Scientist: I want to understand the surface of 3-oxoacyl-acyl-carrier protein reductase, from Rhodospirillales, that this 65-residue minibinder covers. Here are the two chains we start from.
Target sequence: MPTILITGANRGMGLEFARQYAAMGWRVLGTVRDPMAGRALSEAGGEVYVCDVADPAQVARLKASLAGVGIDIVLNNAGIYGENQSFGAVDPAGFMKVVAVDSLAPLKLAEAFADQLTGRKIIAAVSSKMGAMSDNTSGGSYAYRAAKATLNMVIKNLAIDLGPRGILTVALSPGWVRTDMGGPSAPLEAATAVAGMVKVMAELTEGDSGAFIHYDGSHLAW
Starting binder sequence: MEDPTPEELLEILEKDSNPRVQRLYKEFKRLLKNGSEEEKEEFRYIMYERYLDIKEEEEAEERRR

Structure prediction before any mutation:
């Protein structure tokens, strides 16, 4: 049974990933930060694990709970935007917290689970075009943009370092731009973005490994 | 609550007396003024997710009383 570990799976994109993978017959392992927040994930058919991905002790407990479980995809969806990150008001502790959750945690999860990857052997992370220097024209969001740019470098490095083991990596851009291609009855934008990213991961090749890929399959500049 | 539109989110954030939400409101207004259409849609998602995080933290604090 193909198996996916999704971080931050209690709502939003994480829950939608859980729903779509469960509908495809995958075993879904999902993390939530708050033990009271697991009901939607459980109802979607996911297994609930409490883990703040920025806390090394909780990651160690997650690894122990999943000992011997083969995982086809580790999907780093957990992330925060942060607070107090406008010019002149950037909070240093807040900045470092966003980096810890959005950038460092994916690296630590890769270290924890690389030896348990099987089948497809994919490490994916939900990144953002806001972290692309080539695409940034509006500025601001100092912590979030820096963290997503850092995440892209982490994903690239993981492709290089873990590629010899058959592990593929990808930084995903969900893209929330509404499209009129589906007409006035088009599905929720989150569901469309998630379906695209599911397809990207399903079709990922060695040539794609470490790339920054939009939900529509196009390769993005950093 | 269902995903708000950008306009609905602005109203939600504006009305909330929590100072952390008011700072988020200011940031969202700035982005909506300066961002591309794609940035505005992504920011709507991440701002709403951050708003929900703040509300969950408030609820957790209340449960400890």
């Amino acid at each position: 049974m193909p198996t996916i570990l999704i971080t931050g799976a209690n709502r939003g994109m994480g829950l939608e990933f859980a729903r779509q993978y469960a509908a495809m017959g995958w075993r879904v392992l999902g993390t939530v930060r708050d033990p009271m927040a697991g009901r939607a994930l459980s109802e979607a058919g996911g297994e609930v694990y409490v883990c703040d991905v920025a806390d090394p002790a909780q990651v160690a407990r997650l690894k122990a709970s999943l000992a011997g479980v083969g995982i086809d995809i580790v999907l780093n969806n957990a992330g925060i935007y942060g607070e107090n990150q406008s010019f002149g008001a950037v909070d240093p502790a807040g900045f470092m917290k966003v980096v810890a959750v959005d950038s460092l945690a994916p690296l630590k999860l890769a270290e924890a689970f690389a030896d348990q990857l099987t089948g497809r052997k994919i490490i994916a992370a939900v990144s953002s075009k806001m972290g692309a220097m080539s695409d940034n024209t509006s500025g601001g969001s100092y912590a979030y943009r820096a963290a997503k740019a850092t995440l892209n470098m982490v994903i690239k490095n993981l492709a290089i370092d873990l590629g010899p083991r058959g592990i593929l990596t990808v930084a995903l851009s969900p893209g929330w731009v509404r499209t009129d291609m589906g007409g006035p009855s088009a599905p929720l934008e989150a569901a469309t973005a998630v379906a695209g990213m599911v397809k990207v991961m399903a079709e990922l090749t060695e040539g794609d490994s470490g790339a920054f890929i939009h939900y529509d399959g196009s390769h993005l500049a950093w | 609550m269902e995903d708000p539109t950008p306009e609905e989110l602005l109203e939600i954030l504006e009305k909330d007396s929590n100072p952390r939400v008011q700072r988020l409101y200011k940031e969202f207004k700035r982005l909506l003024k300066n961002g591309s259409e794609e940035e505005k849609e992504e920011f709507r998602y991440i701002m709403y997710e951050r708003y929900l995080d703040i509300k969950e933290e408030e609820e957790a604090e209340e449960r400890r009383r």
What does that patch look like?

Colleague: It mixes greasy and charged ground. The target offers Met13, Tyr81, Met130, Tyr144 and Trp176 as broad nonpolar or aromatic surfaces. Around them sit basic residues, Arg11, Arg33, Lys129 and Arg145, and two acidic ones, Asp34 and Glu83. The binder lays its second and third helices across this, with a third helix rich in glutamate. Bear in mind that structures and effects alike are computed: each effect comes from comparing a structure prediction model's view of the interface before and after an edit, and nothing here was measured.

Scientist: The first design has two edits on the binder's helix 3: tyrosine 45 to lysine and glutamate 49 to aspartate. Tyr45 rests on the target's Gly12, Met13 and Trp176 and hydrogen-bonds to the backbone of Met13. Glu49 contacts Arg11, forms a salt bridge with it, and adds a hydrogen bond from its own backbone. Is the effect on interface affinity enhancing, neutral or detrimental?

Colleague: Detrimental, by prediction, so the baseline stays. The model no longer places the binder reliably, so new contacts can't be read. Lysine lacks the aromatic ring that suits Trp176 and Met13, which may be part of it, but the two edits can't be separated.

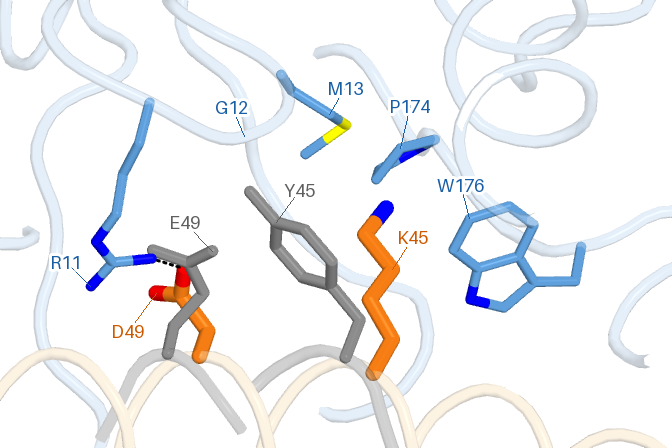
Tyrosine 45 to lysine and glutamate 49 to aspartate, with old side chains in gray, new ones in orange, and the target's Arg11, Gly12, Met13, Pro174 and Trp176 in blue. In every panel, a dashed line is a polar contact in that particular model; the discussion ignores those that don't recur across predictions.

Scientist: Next, glutamate 39 to lysine with aspartate 53 to valine, both on helix 3. Glu39 hydrogen-bonds to the target's Ser138 and pairs with Arg145; Asp53 forms salt bridges with Arg11 and Arg33. Up, down or flat?

Colleague: Down, and by a large predicted margin. The baseline is unchanged. Again the modelled placement is too uncertain to list contacts. The likely reason is charge: lysine would face a basic Arg145, and valine offers the two arginines nothing to pair with.

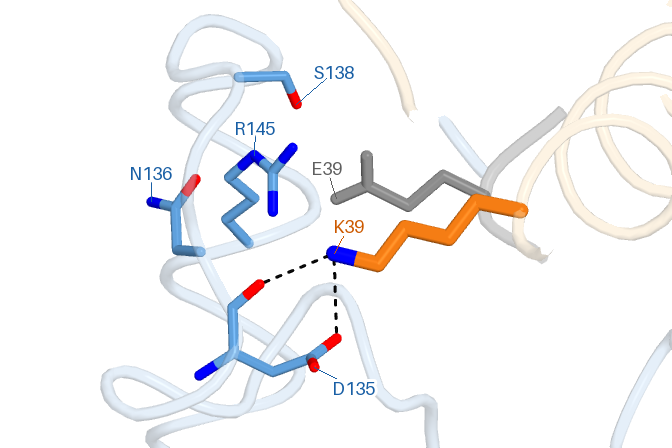
Glutamate 39 to lysine, shown with the target's Asp135, Asn136, Ser138 and Arg145.

Scientist: Now a single edit on helix 2, arginine 30 to leucine. Arg30 hydrogen-bonds to the target's Ser86. In which direction does that push binding?

Colleague: Nowhere much; the predicted effect is about nil, and the baseline is kept. Leu30 only grazes Ser86. Elsewhere, the binder's Glu42 gains a hydrogen bond to Trp176, while Arg20, Arg23 and Glu27 lose contacts with Glu83, Asn84 and Ser86. The hydrogen bond from Arg30 seems to be worth little here.

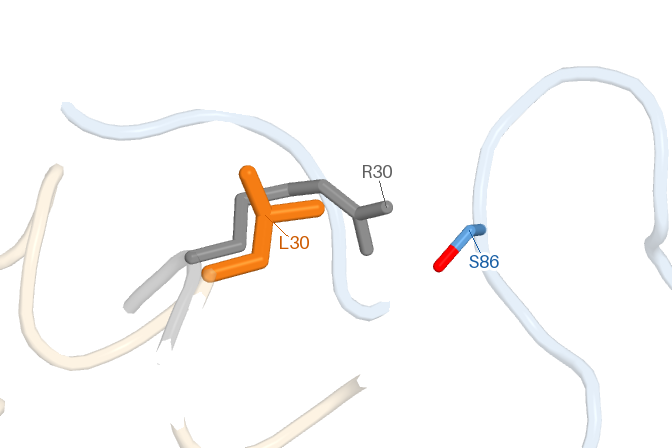
Arginine 30 to leucine, beside the target's Ser86.

Scientist: Then aspartate 3 to tyrosine, in the loop at the binder's start. Asp3 has no lasting contact with the target. How would you classify the effect on affinity?

Colleague: Enhancing, the model predicts, and this design becomes the baseline. Tyr3 brushes Gly12, Trp176 and Ala190, though Arg20 and Arg23 lose contacts with Glu83 and Asn84. An aromatic ring plausibly suits the neighborhood of Trp176 better than a charged aspartate, but the new touches are light.

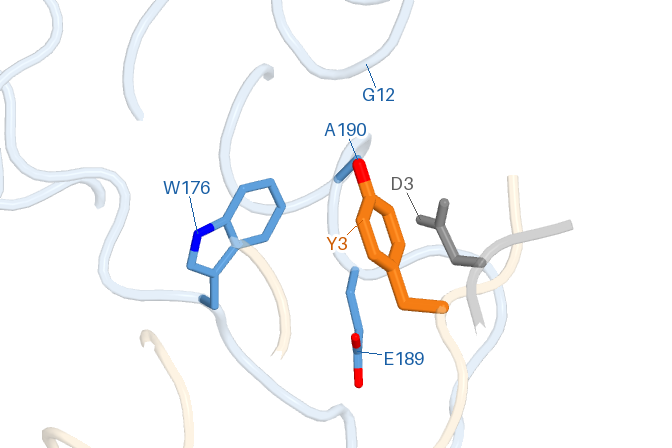
Aspartate 3 to tyrosine, with the target's Gly12, Trp176, Glu189 and Ala190.

Scientist: With Tyr3 in place, the next edit is methionine 47 to histidine on helix 3. Met47 lies against the target's Tyr81. Is binding up, down or flat?

Colleague: Down, in the prediction, so His47 is not carried forward. The contacts don't explain it: His47 still rests on Tyr81 and adds a hydrogen bond to it, while Glu39 and Phe43 gain contacts with Thr137 and Ser138. One possibility is that a more polar side chain suits this greasy spot less well.

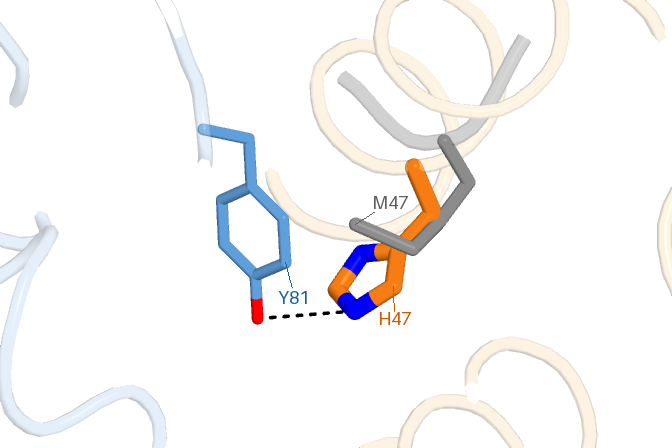
Methionine 47 to histidine, next to the target's Tyr81.

Scientist: The next design pairs glutamate 2 to glycine, in the first loop, with glutamate 57 to asparagine, on helix 3. Neither glutamate holds a steady contact with the target. Which way does binding go?

Colleague: Downward, as modelled, and the baseline stands. Gly2 skims Ala186 and Pro187, and Asn57 reaches nothing lasting. Both edits remove a negative charge, but the contacts don't show why that would matter, or which edit does the harm.

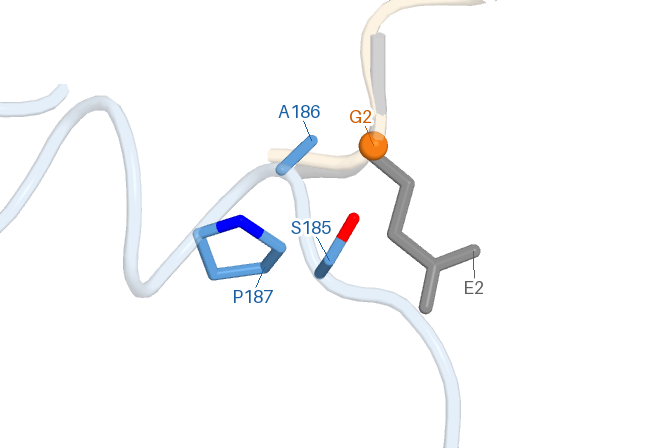
Glutamate 2 to glycine, with the target's Ser185, Ala186 and Pro187.

Scientist: Three edits on helix 3 follow: glutamate 38 to leucine, aspartate 53 to glutamate and arginine 63 to asparagine. Glu38 sits on the target's Lys129 and pairs with its charge, Asp53 bridges to Arg11, and Arg63 bridges to Asp34 and rests on Met36. Enhancing, neutral or detrimental?

Colleague: Predicted detrimental; the baseline remains. Leu38 now lies against Asp135, Glu53 merely skims Arg11 and Ile80, and Asn63 has no stable partner. New contacts from Arg20, Glu27 and Arg30 don't make up for it. The probable cause is the loss of charge pairs, though the three can't be ranked.

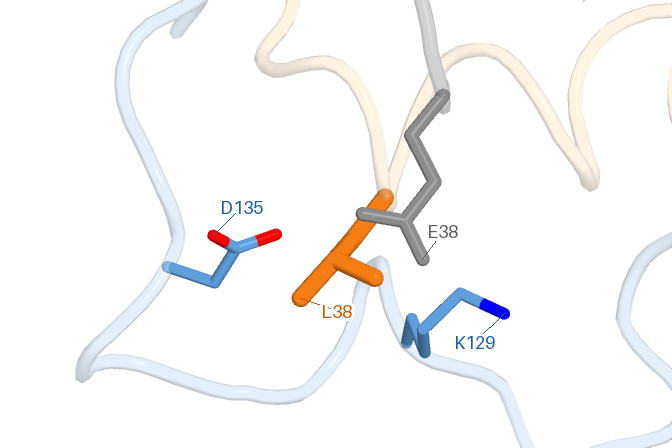
Glutamate 38 to leucine, with the target's Lys129 and Asp135.

Scientist: What about tyrosine 48 to phenylalanine, also on helix 3? Tyr48 has no steady target contact. Up, down or flat?

Colleague: Flat, by the model's estimate, and the baseline doesn't change. Phe48 has no steady contact either. The edit removes only a hydroxyl, which evidently does nothing important for the target.

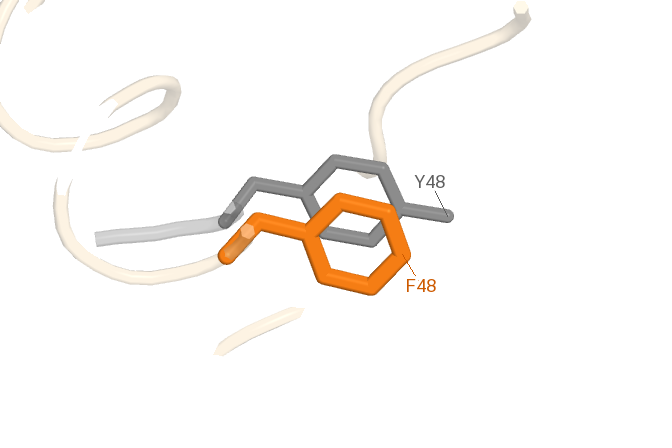
Tyrosine 48 to phenylalanine, with no target residue close enough to be drawn.

Scientist: Another three together: glutamate 2 to lysine in the first loop, tyrosine 25 to alanine on helix 2, and isoleucine 46 to leucine on helix 3. Only Ile46 has a firm contact, against the target's Tyr81 and Tyr144. In which direction does this push binding?

Colleague: Upward, with a large predicted gain, so all three edits enter the baseline. Leu46 covers the same two tyrosines, and Lys2 and Ala25 still touch nothing steadily. Glu39 now also lies against Met130, and Tyr45 regains Gly12. Those shifts are small beside the gain, and this design alone can't say which edit earns it.

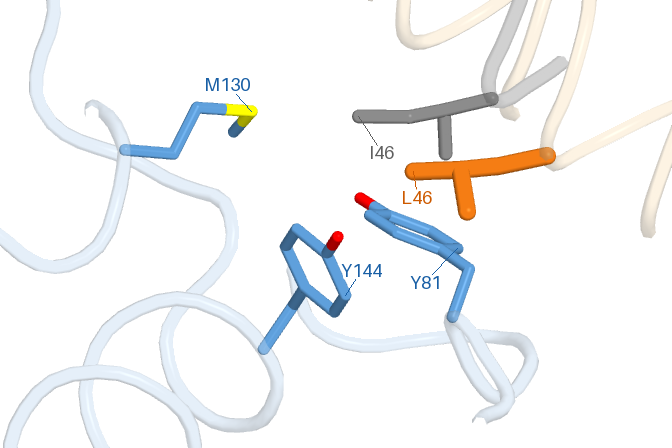
Isoleucine 46 to leucine, with the target's Tyr81, Met130 and Tyr144.

Scientist: On that new baseline, helix 3 takes glutamate 49 to isoleucine, aspartate 53 to lysine and alanine 60 to serine. Glu49 holds Arg11 by charge, contact and a backbone hydrogen bond, Asp53 bridges to Arg11 and Arg33, and Ala60 skims Asp34. How do you classify it?

Colleague: Strongly detrimental, in the prediction. The baseline is untouched, and the pose is too unsure to name new contacts. Charge is the likely culprit: two acids facing the target's arginines are gone, and one has become a lysine.

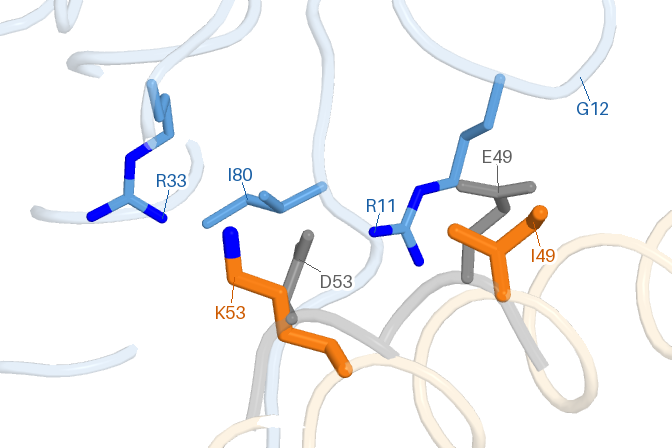
Aspartate 53 to lysine and glutamate 49 to isoleucine, with the target's Arg11, Gly12, Arg33 and Ile80.

Scientist: Now serine 36 to threonine, in the loop before helix 3, with arginine 50 to threonine on that helix. Ser36 touches the target's Ser138 lightly; Arg50 forms a salt bridge with Glu83. Is binding up, down or flat?

Colleague: Up, the model expects, and both threonines join the baseline. Thr36 skims Thr137 and Ser138, Thr50 skims Tyr81, Gly82 and Glu83, and Arg30 no longer rests on Ser86. The contacts don't account for the gain. They do suggest that losing the Arg50 salt bridge is tolerable, at least alongside Thr36.

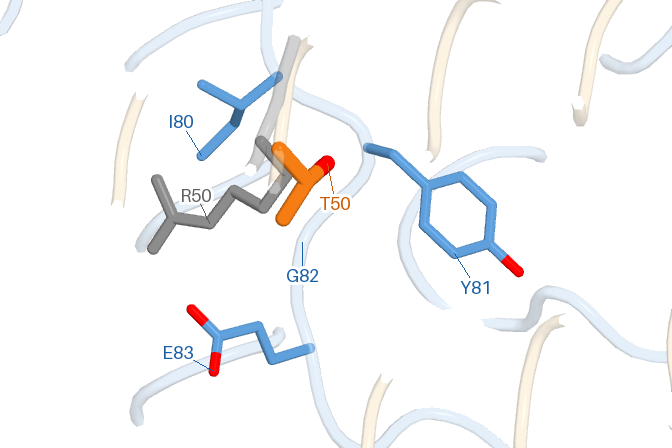
Arginine 50 to threonine, with the target's Ile80, Tyr81, Gly82 and Glu83.

Scientist: Next, leucine 46 goes back to isoleucine, alone. Leu46 rests on the target's Tyr81 and Tyr144. Which way does that move binding?

Colleague: Downward, by prediction, so leucine stays in the baseline. Ile46 meets the same two tyrosines, so the contact list doesn't separate them. The two side chains are equally greasy but differ in shape, which may be what counts. It also isolates one edit from the earlier trio: leucine itself helps here, in the model.

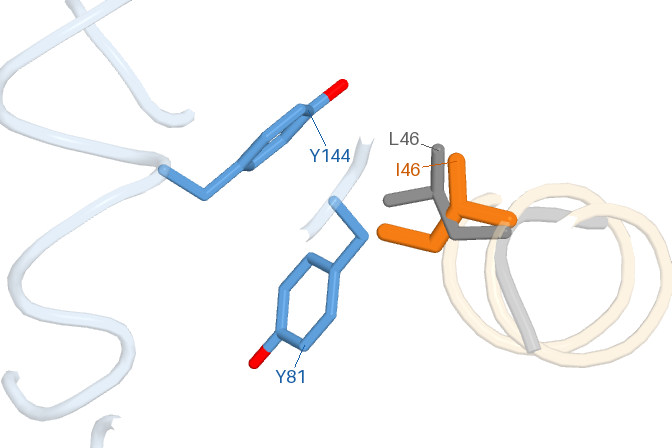
Leucine 46 to isoleucine, with the target's Tyr81 and Tyr144.

Scientist: Another single edit, arginine 20 to asparagine on helix 2. Arg20 forms a salt bridge with the target's Glu83. Enhancing, neutral or detrimental?

Colleague: Detrimental, as predicted, and Arg20 is retained. Asn20 just brushes Glu83. Glu41 picks up a salt bridge with Arg178, but Glu38 loses Trp176 and Val177, and Glu41 loses Val177. Asparagine carries no charge to pair with Glu83, which is the simplest explanation.

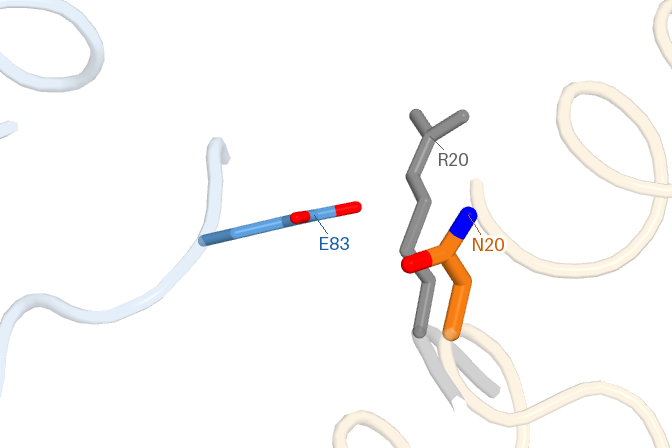
Arginine 20 to asparagine, with the target's Glu83.

Scientist: Then leucine 31 to arginine on helix 2, with glutamate 38 to phenylalanine and glutamate 49 to glycine on helix 3. Leu31 lies on the target's Tyr81. Glu38 rests on Lys129, Trp176 and Val177 and pairs with Lys129. Glu49 has its threefold hold on Arg11. Up, down or flat?

Colleague: Down, a large drop in the prediction; the baseline holds. Arg31 moves to Gly140 and Ser141, Phe38 covers Lys129, Gly175 and Trp176, and Gly49 keeps only its backbone hydrogen bond to Arg11. Two acid-to-base pairings vanish, a likely part of the loss, but no single edit can be blamed.

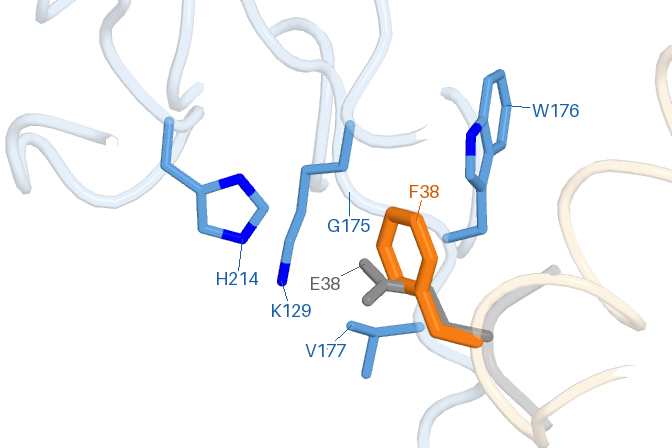
Glutamate 38 to phenylalanine, with the target's Lys129, Gly175, Trp176, Val177 and His214.

Scientist: Three more: tyrosine 3 to phenylalanine, glutamate 42 to aspartate and leucine 46 to methionine. Tyr3 skims the target's Gly12. Glu42 hydrogen-bonds to Ser128, Tyr144 and Trp176 and rests on Met130 and Trp176, while Leu46 covers Tyr81 and Tyr144. In which direction does binding go?

Colleague: Sharply downward, in the model, so none is adopted. Phe3 skims Ala190 instead, Asp42 loses the hydrogen bond to Trp176, and Met46 adds Ile80 to its two tyrosines. Aspartate is shorter than glutamate, which may explain the lost bond, but each edit's share is unknown.

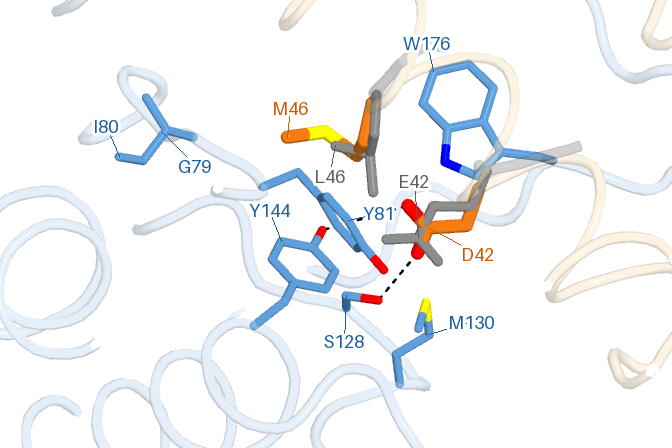
Glutamate 42 to aspartate and leucine 46 to methionine, with the target's Gly79, Ile80, Tyr81, Ser128, Met130, Tyr144 and Trp176.

Scientist: Tyrosine 48 to phenylalanine comes up again, now on the improved baseline. Tyr48 still has no steady target contact. What class of effect?

Colleague: Neutral, in the prediction, and the baseline is as before. Phe48 is equally idle. The hydroxyl looks dispensable in both backgrounds.

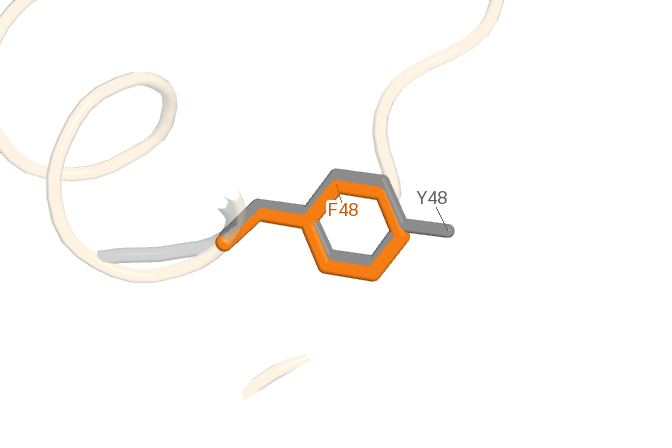
Tyrosine 48 to phenylalanine on the later baseline, with no target residue close enough to be drawn.

Scientist: Now glutamate 38 to isoleucine with methionine 47 to valine, on helix 3. Glu38 pairs with the target's Lys129 and rests on it, Trp176 and Val177; Met47 lies against Tyr81. Up, down or flat?

Colleague: Down, the model predicts, and the baseline stays put. Ile38 scarcely reaches Lys129 and Val47 touches nothing steadily. Glu42 also loses its hydrogen bond to Trp176. Isoleucine has no charge for Lys129, and valine is smaller than methionine, so either could contribute.

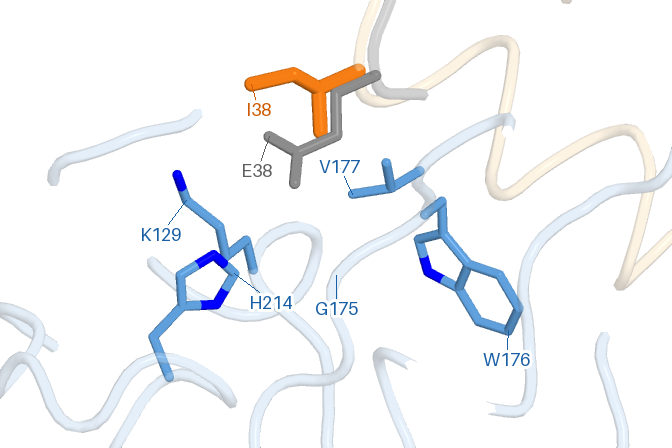
Glutamate 38 to isoleucine, with the target's Lys129, Gly175, Trp176, Val177 and His214.

Scientist: And arginine 23 to proline on helix 2, with leucine 46 to phenylalanine and glutamate 49 to leucine on helix 3? Arg23 skims the target's Asn84, Leu46 covers Tyr81 and Tyr144, and Glu49 grips Arg11. Which direction?

Colleague: Far downward, by prediction, so the baseline survives. Pro23 still skims Asn84, Phe46 keeps Tyr144 but loses Tyr81, and Leu49 stays on Arg11 without the salt bridge. Proline also tends to disrupt helices, so several causes are possible and the design can't separate them.

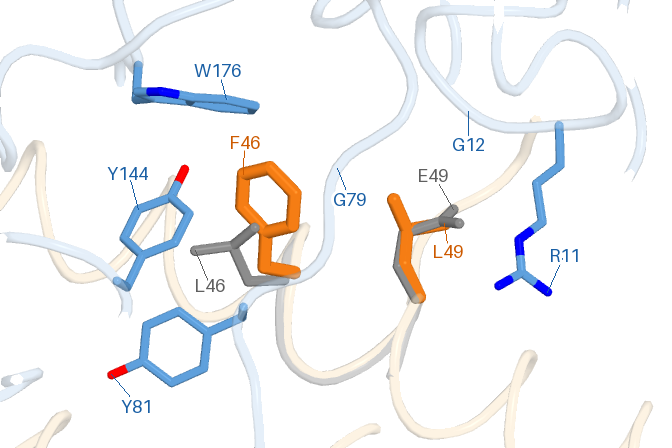
Leucine 46 to phenylalanine and glutamate 49 to leucine, with the target's Arg11, Gly12, Gly79, Tyr81, Tyr144 and Trp176.

Scientist: So which design ends up best?

Colleague: The baseline with Lys2, Tyr3, Ala25, Thr36, Leu46 and Thr50. It is predicted to bind far better than the start, though whether it really binds is unknown.
Best binder sequence: MKYPTPEELLEILEKDSNPRVQRLAKEFKRLLKNGTEEEKEEFRYLMYETYLDIKEEEEAEERRR

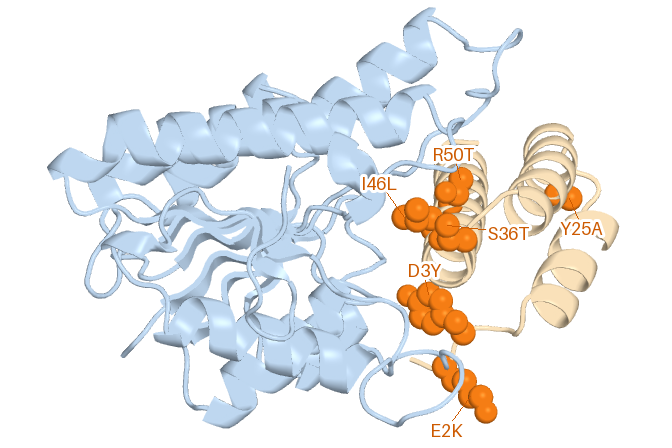
The whole final complex, target in pale blue and binder in pale orange, with the side chains that differ from the start as orange spheres.

Scientist: What does this target want from a binder, then?

Colleague: The predictions favor acids on helix 3 facing the target's basic residues: Glu38 for Lys129, Glu39 for Arg145, and Glu49 and Asp53 for Arg11. Every replacement tried at these positions sits in a losing design, including the swaps between aspartate and glutamate, but always alongside other edits, so each position's share is uncertain. Glu42, which bonds to Ser128, Tyr144 and Trp176, carries the same caveat. On helix 2, a positive charge at position 20 is favored for Glu83, and that rests on a single edit.

The greasy center favors leucine at 46, against Tyr81 and Tyr144. Isoleucine alone does worse there, and methionine and phenylalanine appear only in losing groups. Methionine at 47 is preferred to histidine, and probably to valine. Tyr45 against Met13 and Trp176, and Leu31 against Tyr81, look worth keeping, on thinner evidence. Tyrosine at 3 beats aspartate on its own.

Positions 30 and 48 are more forgiving: leucine and phenylalanine, respectively, change little. What to avoid is placing lysine opposite the target's arginines, trading the helix 3 acids for greasy residues, or assuming that a preserved contact means preserved binding. Position 46 shows that it may not, even in the model.